# Fitting a nanobody to a bacterial VRR-NUC domain

The target, a bacterial VRR-NUC domain-containing protein, poses a problem of mixed chemistry. Its site combines helices with proline-rich loops, and nonpolar side chains lie beside acids, bases and exposed backbone. A binder has to cover the greasy parts without stranding polar groups that would otherwise pair with water.

Target sequence: MSSTPEGKVKKDIKKLLDEAGFWRAGAKQPDIPVAGSYYMPVQNGMGVIGIPDFVGVAWGGRRFDIEAKAPGEAPTPNQLKRHEEIVAAGGIVLVVDDVSKLAEFFNDHPPNEPWEPPCR

Starting nanobody: QVQLQESGGGLVEAGGSLRLSCLGSGLDSNLNLMGWFRQAPGKEREFVASISLLGTFINYADSVKGRFTISRDNAKNTVYLQMSSLKPEDTAVYYCAGIEDDQEEVWGQGTQVTVSS

Computed backbone of the complex, before any changes:
Amino acid sequence: MSSTPEGKVKKDIKKLLDEAGFWRAGAKQPDIPVAGSYYMPVQNGMGVIGIPDFVGVAWGGRRFDIEAKAPGEAPTPNQLKRHEEIVAAGGIVLVVDDVSKLAEFFNDHPPNEPWEPPCR
Amino acid sequence: QVQLQESGGGLVEAGGSLRLSCLGSGLDSNLNLMGWFRQAPGKEREFVASISLLGTFINYADSVKGRFTISRDNAKNTVYLQMSSLKPEDTAVYYCAGIEDDQEEVWGQGTQVTVSS
Repeated sequence: MSSTPEGKVKKDIKKLLDEAGFWRAGAKQPDIPVAGSYYMPVQNGMGVIGIPDFVGVAWGGRRFDIEAKAPGEAPTPNQLKRHEEIVAAGGIVLVVDDVSKLAEFFNDHPPNEPWEPPCR
Repeated sequence: QVQLQESGGGLVEAGGSLRLSCLGSGLDSNLNLMGWFRQAPGKEREFVASISLLGTFINYADSVKGRFTISRDNAKNTVYLQMSSLKPEDTAVYYCAGIEDDQEEVWGQGTQVTVSS
């Protein structure tokens, strides 16, 4: 399923997270301190409609989510509703249709430093 | 499969500088996260510094901040630890460690750093 344009972006996001020093939840904890933790919720039709593709913790304990989209595509109405819920609860949502934007974001906001998103 | 080889250890006077290198070799290339630990006699091994493949995550133990600098050359699969303002308490065996793509942790054999007063 990584053969779709969105699937390719999703695969590239996972690679980027790993290369940025994040650790997948469920793997044996390494001795080296990690940048953050993440996992990828299973989409099997039984979960919450519109939940983002990546869920994790970084920036000093802050919940973050990443929504993968094919290049140039925007989130669906259901995804936008979930994003609003997450942000209202104090989480971070990143919509990524180009992994270079995510790489720039990590460069601008190192994951091991506390970060406060702008007020709404 | 990845092997880590430390070099650059030795004897140095307090206040001096030393540069450690850690070369990764093997079939598969880069390590997503590389770093340094150290162990003094009778002490537990402690974290010193680490750097991610992208360089977007750099971490230091409080005891070395401002004195040590970690860097890496991804073309050479090598991580460096530049140590400055060395103190006798920095005396230890320094170990290189890294994380492979399959989230396996690998370790070098260590190099001795001795700081004389």

All structures here are computer models, and the binding outcomes are predicted from them, not measured. Numbering runs sequentially along each chain, with no antibody scheme. Each round mutates the nanobody's parent sequence, meaning the best design so far.

## CDR1 and CDR3 side chains

Round 1: What does L33Y do in CDR1?

Prediction: It scores far below the parent sequence. Leucine rests against target I32, while the tyrosine variant has no reliable pose. The larger, more polar ring may not fit there.

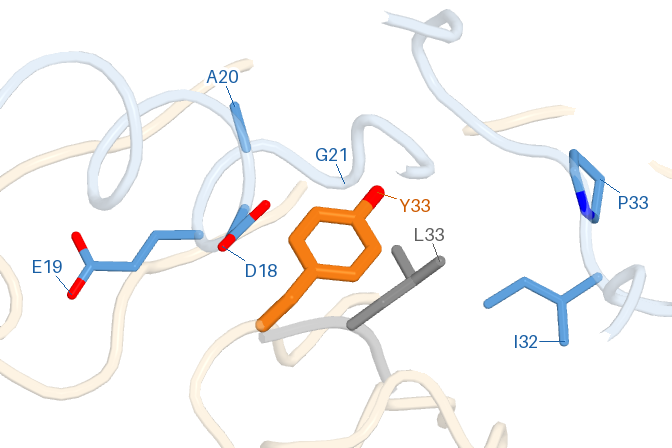
L33Y near target E19, A20 and I32, with the old side chain gray, the new one orange and target residues blue. Throughout, dashed lines are the polar contacts of just the one model drawn; the text counts only contacts that most of the models share.

Round 2: How does N32H fare next door?

Prediction: The variant scores below its parent. Both side chains touch target D18 and E19, so histidine finds no new partner. Elsewhere, binder E105 loses its hydrogen bond to the backbone of target I32, which may reflect a shift in the pose.

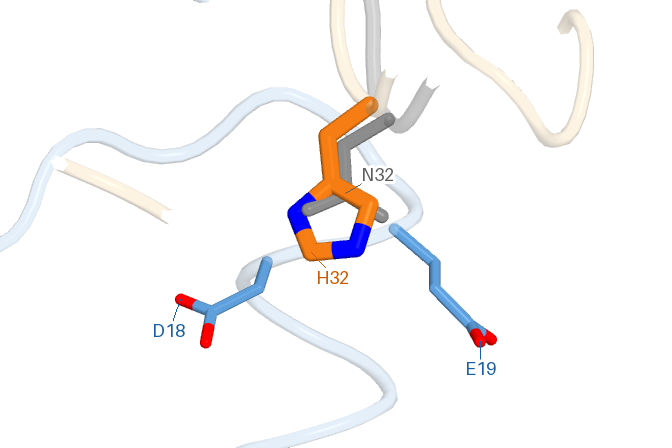
N32H beside target D18 and E19.

Round 3: What happens with Q103G in CDR3?

Prediction: It scores below the parent sequence. Glutamine lies against target W23 and R24 and hydrogen-bonds to the arginine, whereas glycine only grazes W23 and K28. Binder E104 gains a salt bridge to target K28, but this apparently cannot offset the lost side chain and weakened contacts at binder T56 and E105.

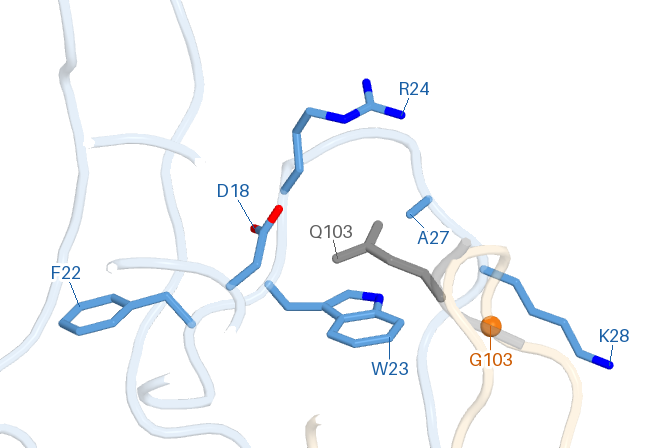
Q103G near target W23, R24 and K28.

## CDR2 along the target's helices and loops

Round 4: Does L53M change anything?

Prediction: The two designs score about level, and leucine stays. Either residue touches target E19 and forms a backbone-to-backbone hydrogen bond with it, a link that needs no particular side chain.

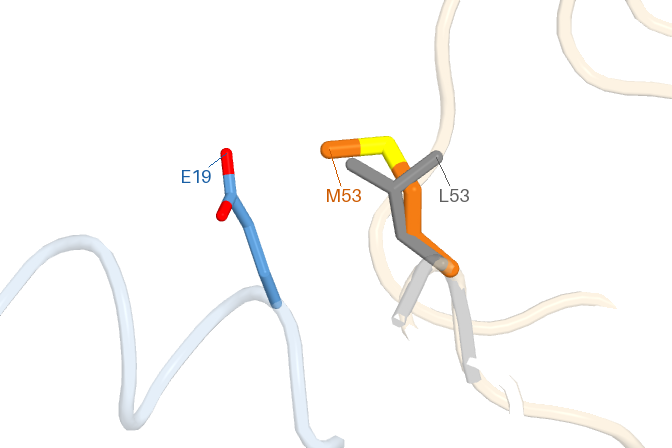
L53M beside target E19.

Round 5: How does F57W compare?

Prediction: This mutation scores far below the parent. Phenylalanine nestles against target P33, V34, A35 and N112, but tryptophan leaves the model without a dependable pose. Its double ring is plausibly too large.

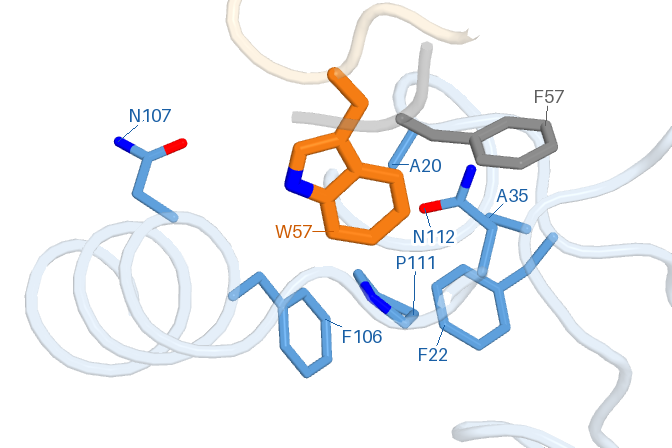
F57W near target A35, P111 and N112.

Round 6: What comes of L54I?

Prediction: It scores above the parent sequence and is carried forward. Both isomers touch target L16, E19 and A20 and make a backbone hydrogen bond with E19. The contacts do not explain the gain, though branching nearer the backbone might steady CDR2.

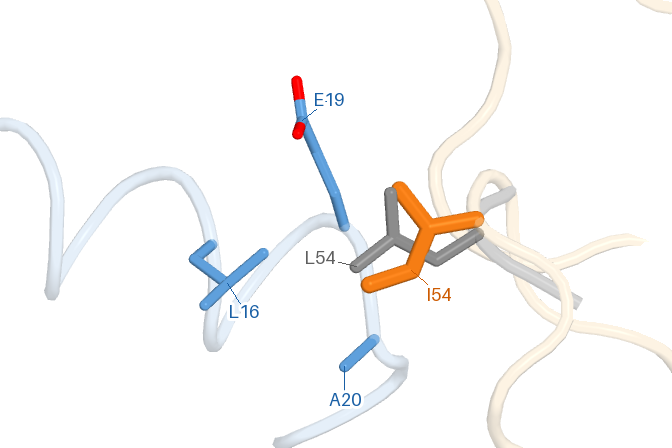
L54I with target L16, E19 and A20.

Round 7: And T56V?

Prediction: The result is roughly a tie, so threonine remains. Valine, similar in shape but nonpolar, keeps the contacts with target F106 and N107 and adds A20. Binder S52 also gains a hydrogen bond to the backbone of target A20, without evident benefit.

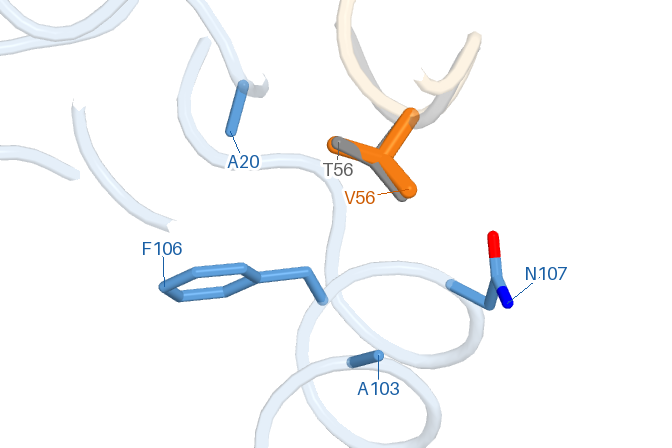
T56V with target A20, F106 and N107.

Round 8: What does F57Y do?

Prediction: Tyrosine scores above phenylalanine and joins the parent sequence. The ring keeps its contacts with target P33, V34, A35 and N112, and the residue now hydrogen-bonds to the backbone of P33 and V34. A hydroxyl suits exposed backbone, but binder Q103 also regains a hydrogen bond to target R24, so the cause is uncertain.

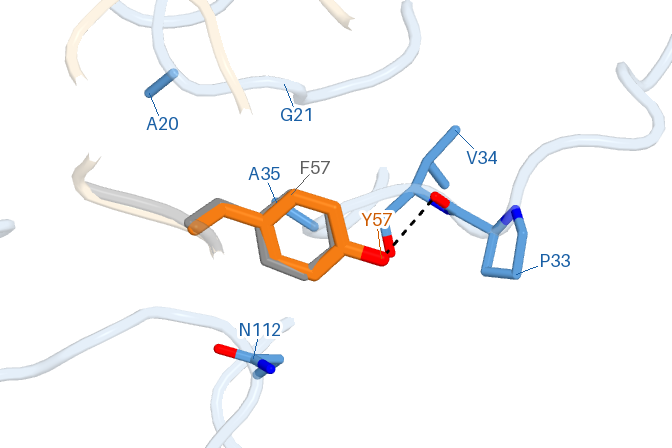
F57Y with target P33, V34, A35 and N112.

## Around the target's P30–A35 loop

Round 9: How does E105D fare in CDR3?

Prediction: It scores below the parent. Glutamate lies against target P30 and D31 and hydrogen-bonds to the backbone of D31 and I32. Aspartate, one carbon shorter, keeps only the D31 bond while still placing negative charge near that acid. Lost reach is a likely cause, although binder Q103 also lets go of target R24.

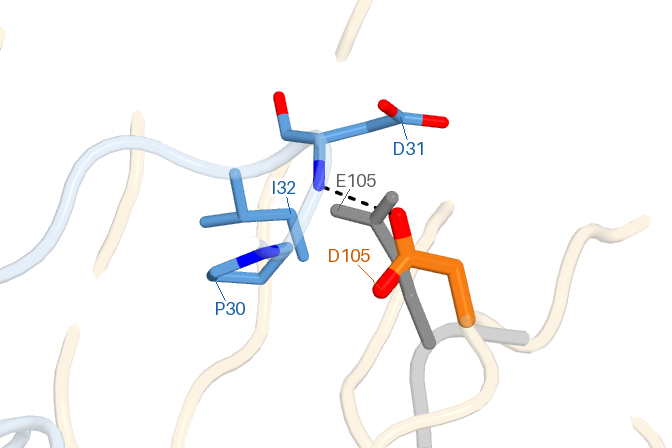
E105D with target P30, D31 and I32.

Round 10: What follows from I99A?

Prediction: The variant scores above the parent sequence and replaces it. Isoleucine touches target W23 and I32, while alanine touches W23 and P30. Binder L33 now reaches target W23, and binder D101 and D102 form salt bridges with target R24, as binder Q103 gives up its W23 contact and R24 bond. The smaller side chain seems to let CDR3 settle differently.

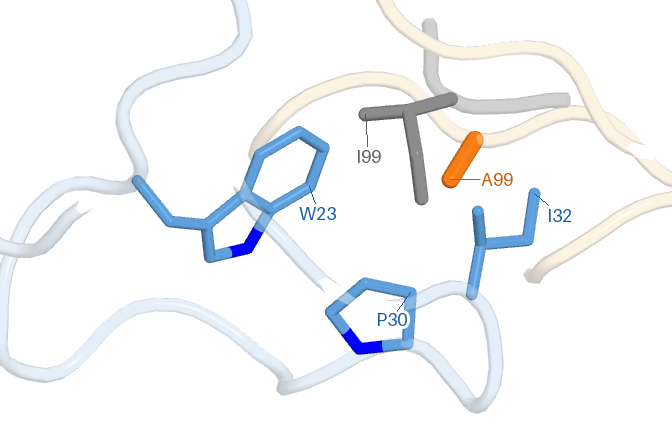
I99A with target W23, P30 and I32.

Round 11: Where does Y57H land?

Prediction: Histidine scores below tyrosine. It keeps the hydrogen bond to the backbone of target P33 and adds one to N112, but loses the V34 bond and the packing against P33. A smaller, more polar ring probably covers this patch less well.

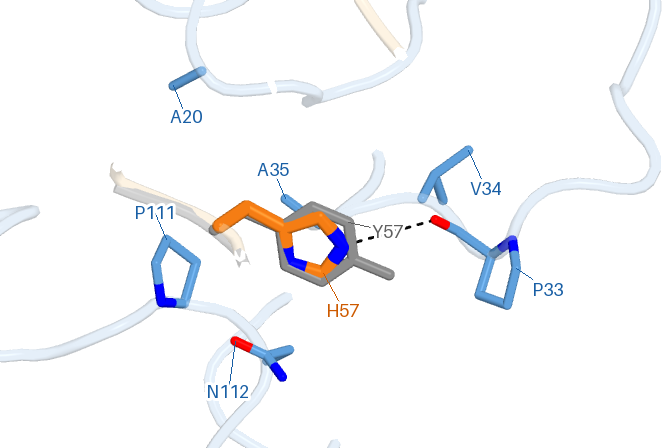
Y57H with target P33, V34, A35 and N112.

Round 12: What about E105Q?

Prediction: It scores about even with the parent, which keeps glutamate. Glutamine preserves both bonds to the target backbone and replaces the charge repulsion with a hydrogen bond to target D31. However, binder R45 loses its salt bridge to D31, and the effects may cancel.

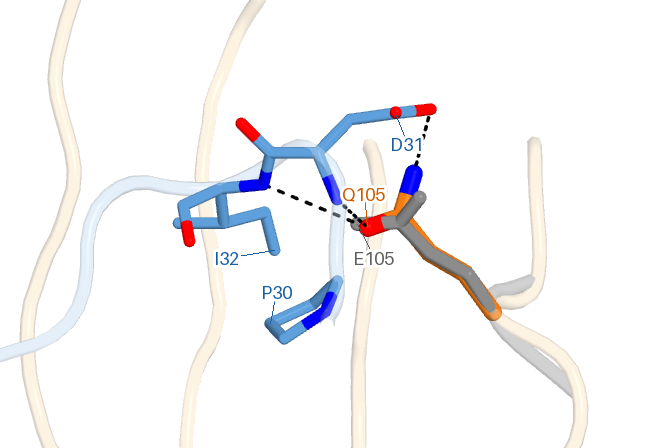
E105Q with target P30, D31 and I32.

## CDR2 near target A20 and F106

Round 13: What is the effect of S52H?

Prediction: It scores far below the parent sequence. Serine sits against target A20, and histidine extends to G21 as well. Binder Y57 shifts toward target A20 and F106, losing its bond to P33, while binder T56 loses target F106 and N107. The bulkier residue appears to displace its neighbors.

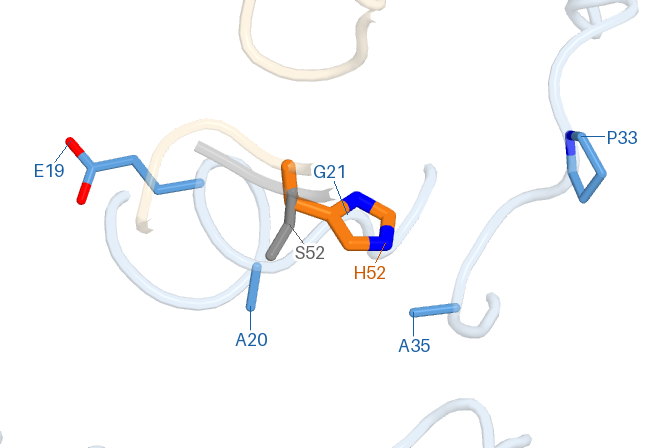
S52H near target A20, G21 and P33.

Round 14: How does T56V do in the current parent?

Prediction: Again the scores are comparable, and threonine stays. Valine adds target A20 to the F106 and N107 contacts, and binder S52 bonds to the A20 backbone as before. The threonine hydroxyl looks dispensable.

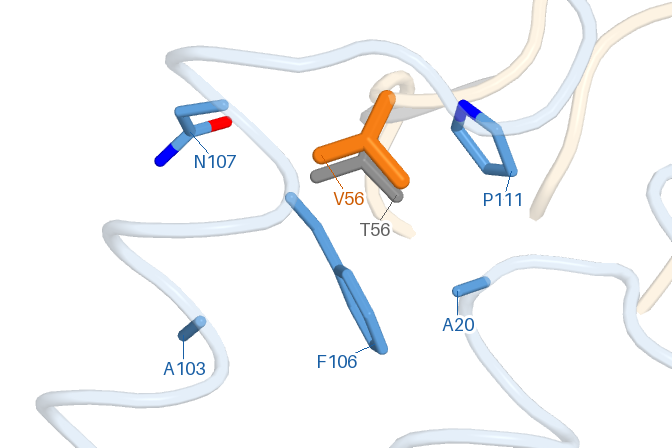
T56V with target A20, F106 and N107.

Round 15: What happens on reverting with Y57F?

Prediction: Phenylalanine scores on a par with tyrosine, which is retained. The hydrogen bonds to the backbone of target P33 and V34 vanish, but the ring keeps its packing and adds target P111. This tempers round 8: the hydroxyl's value may depend on the rest of the design, and the six-membered ring looks like the steadier requirement.

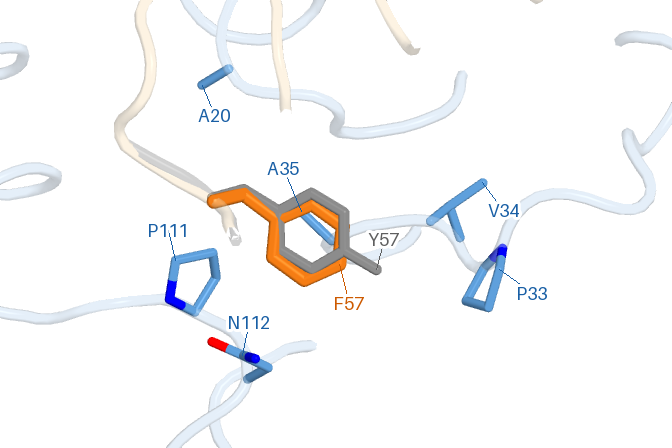
Y57F with target P33, V34, P111 and N112.

## CDR3 between target W23 and I32

Round 16: How does E105W compare?

Prediction: This variant scores below the parent. Tryptophan lies against target P30 and I32 but makes neither of glutamate's backbone hydrogen bonds. Binder F37 and R45 also lose their contacts with target D31. Together with aspartate and glutamine, this suggests that position 105 needs a polar tip at the right distance.

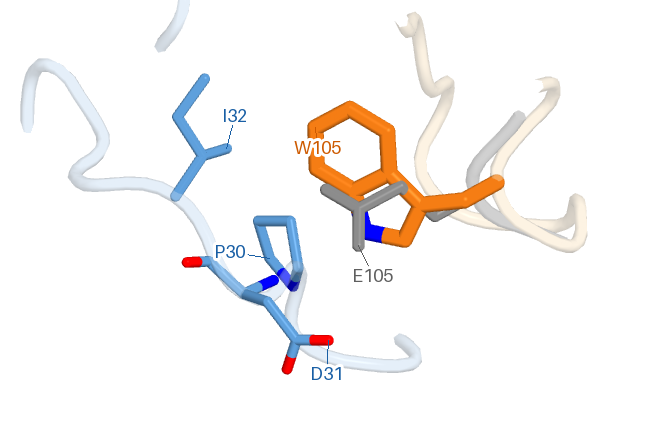
E105W with target P30, D31 and I32.

Round 17: Does D101S make a difference?

Prediction: The score is essentially unchanged, and aspartate is kept. Aspartate forms a salt bridge with target R24 but also sits near the like-charged D18. Serine gives up both and touches target W23, plausibly an even trade.

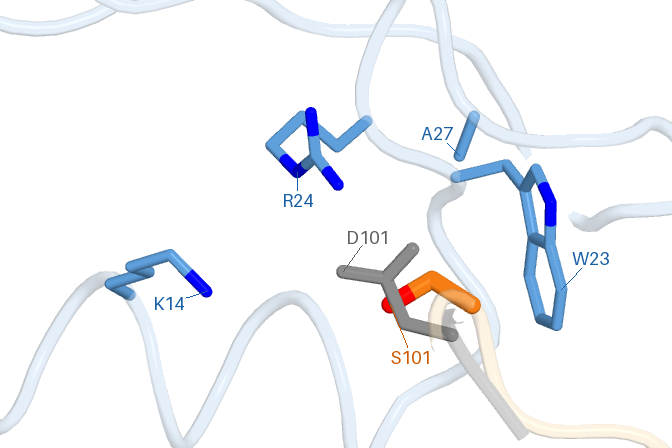
D101S near target W23 and R24.

Round 18: What does G98D do?

Prediction: It scores far below the parent sequence. Glycine only brushes target I32, and no trustworthy pose emerges with aspartate. A charged side chain may be hard to accommodate beside that nonpolar residue, or CDR3 may need glycine's flexibility.

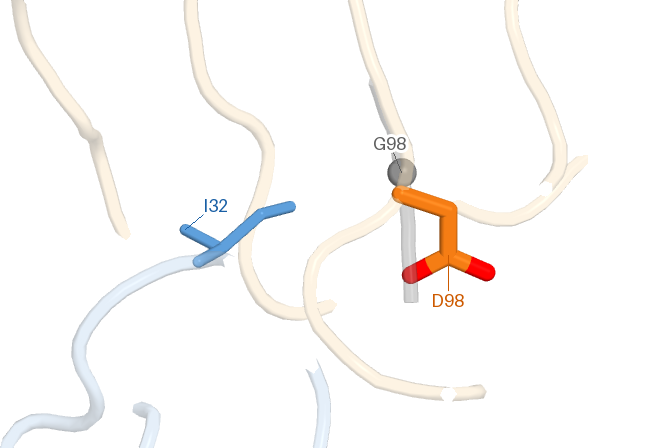
G98D near target I32, with the variant overlaid on the earlier design's pose.

## The assembled interface

The best design is the one from round 10, carrying L54I, F57Y and I99A. It scores far above the starting nanobody, and its predicted interface is confident.

Final nanobody: QVQLQESGGGLVEAGGSLRLSCLGSGLDSNLNLMGWFRQAPGKEREFVASISLIGTYINYADSVKGRFTISRDNAKNTVYLQMSSLKPEDTAVYYCAGAEDDQEEVWGQGTQVTVSS

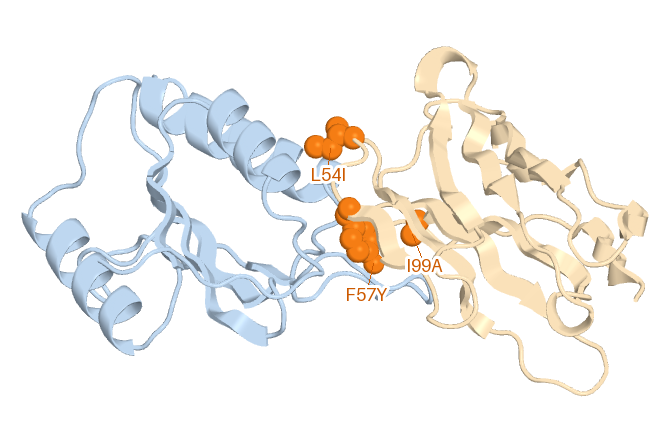
The final complex, with the target pale blue, the binder pale orange and side chains that differ from the start as orange spheres.

## What this target wants

The predictions favor nonpolar cover for the target's I32 and P33, supplied by binder L33, F37, F47 and A97. In CDR2, the backbone of positions 53 and 54 pairs with target E19. Leucine or methionine serves at 53, isoleucine is preferred to leucine at 54, and threonine or valine suits 56. Position 57 does best with a six-membered aromatic ring against target P33–A35, with tyrosine matching or beating phenylalanine.

In CDR3, the models favor a small residue at 99 and glutamate or glutamine at 105, long enough to reach the backbone of target D31 and I32. Binder acids at 101, 102 and 104 meet target R24 and K28, though the one at 101 is replaceable.

The predictions argue most strongly against added bulk at binder positions 33, 52 and 98, and against tryptophan at 57. They also disfavor histidine at 32 or 57, aspartate or tryptophan at 105, and glycine at 103, the last tested only before CDR3 rearranged.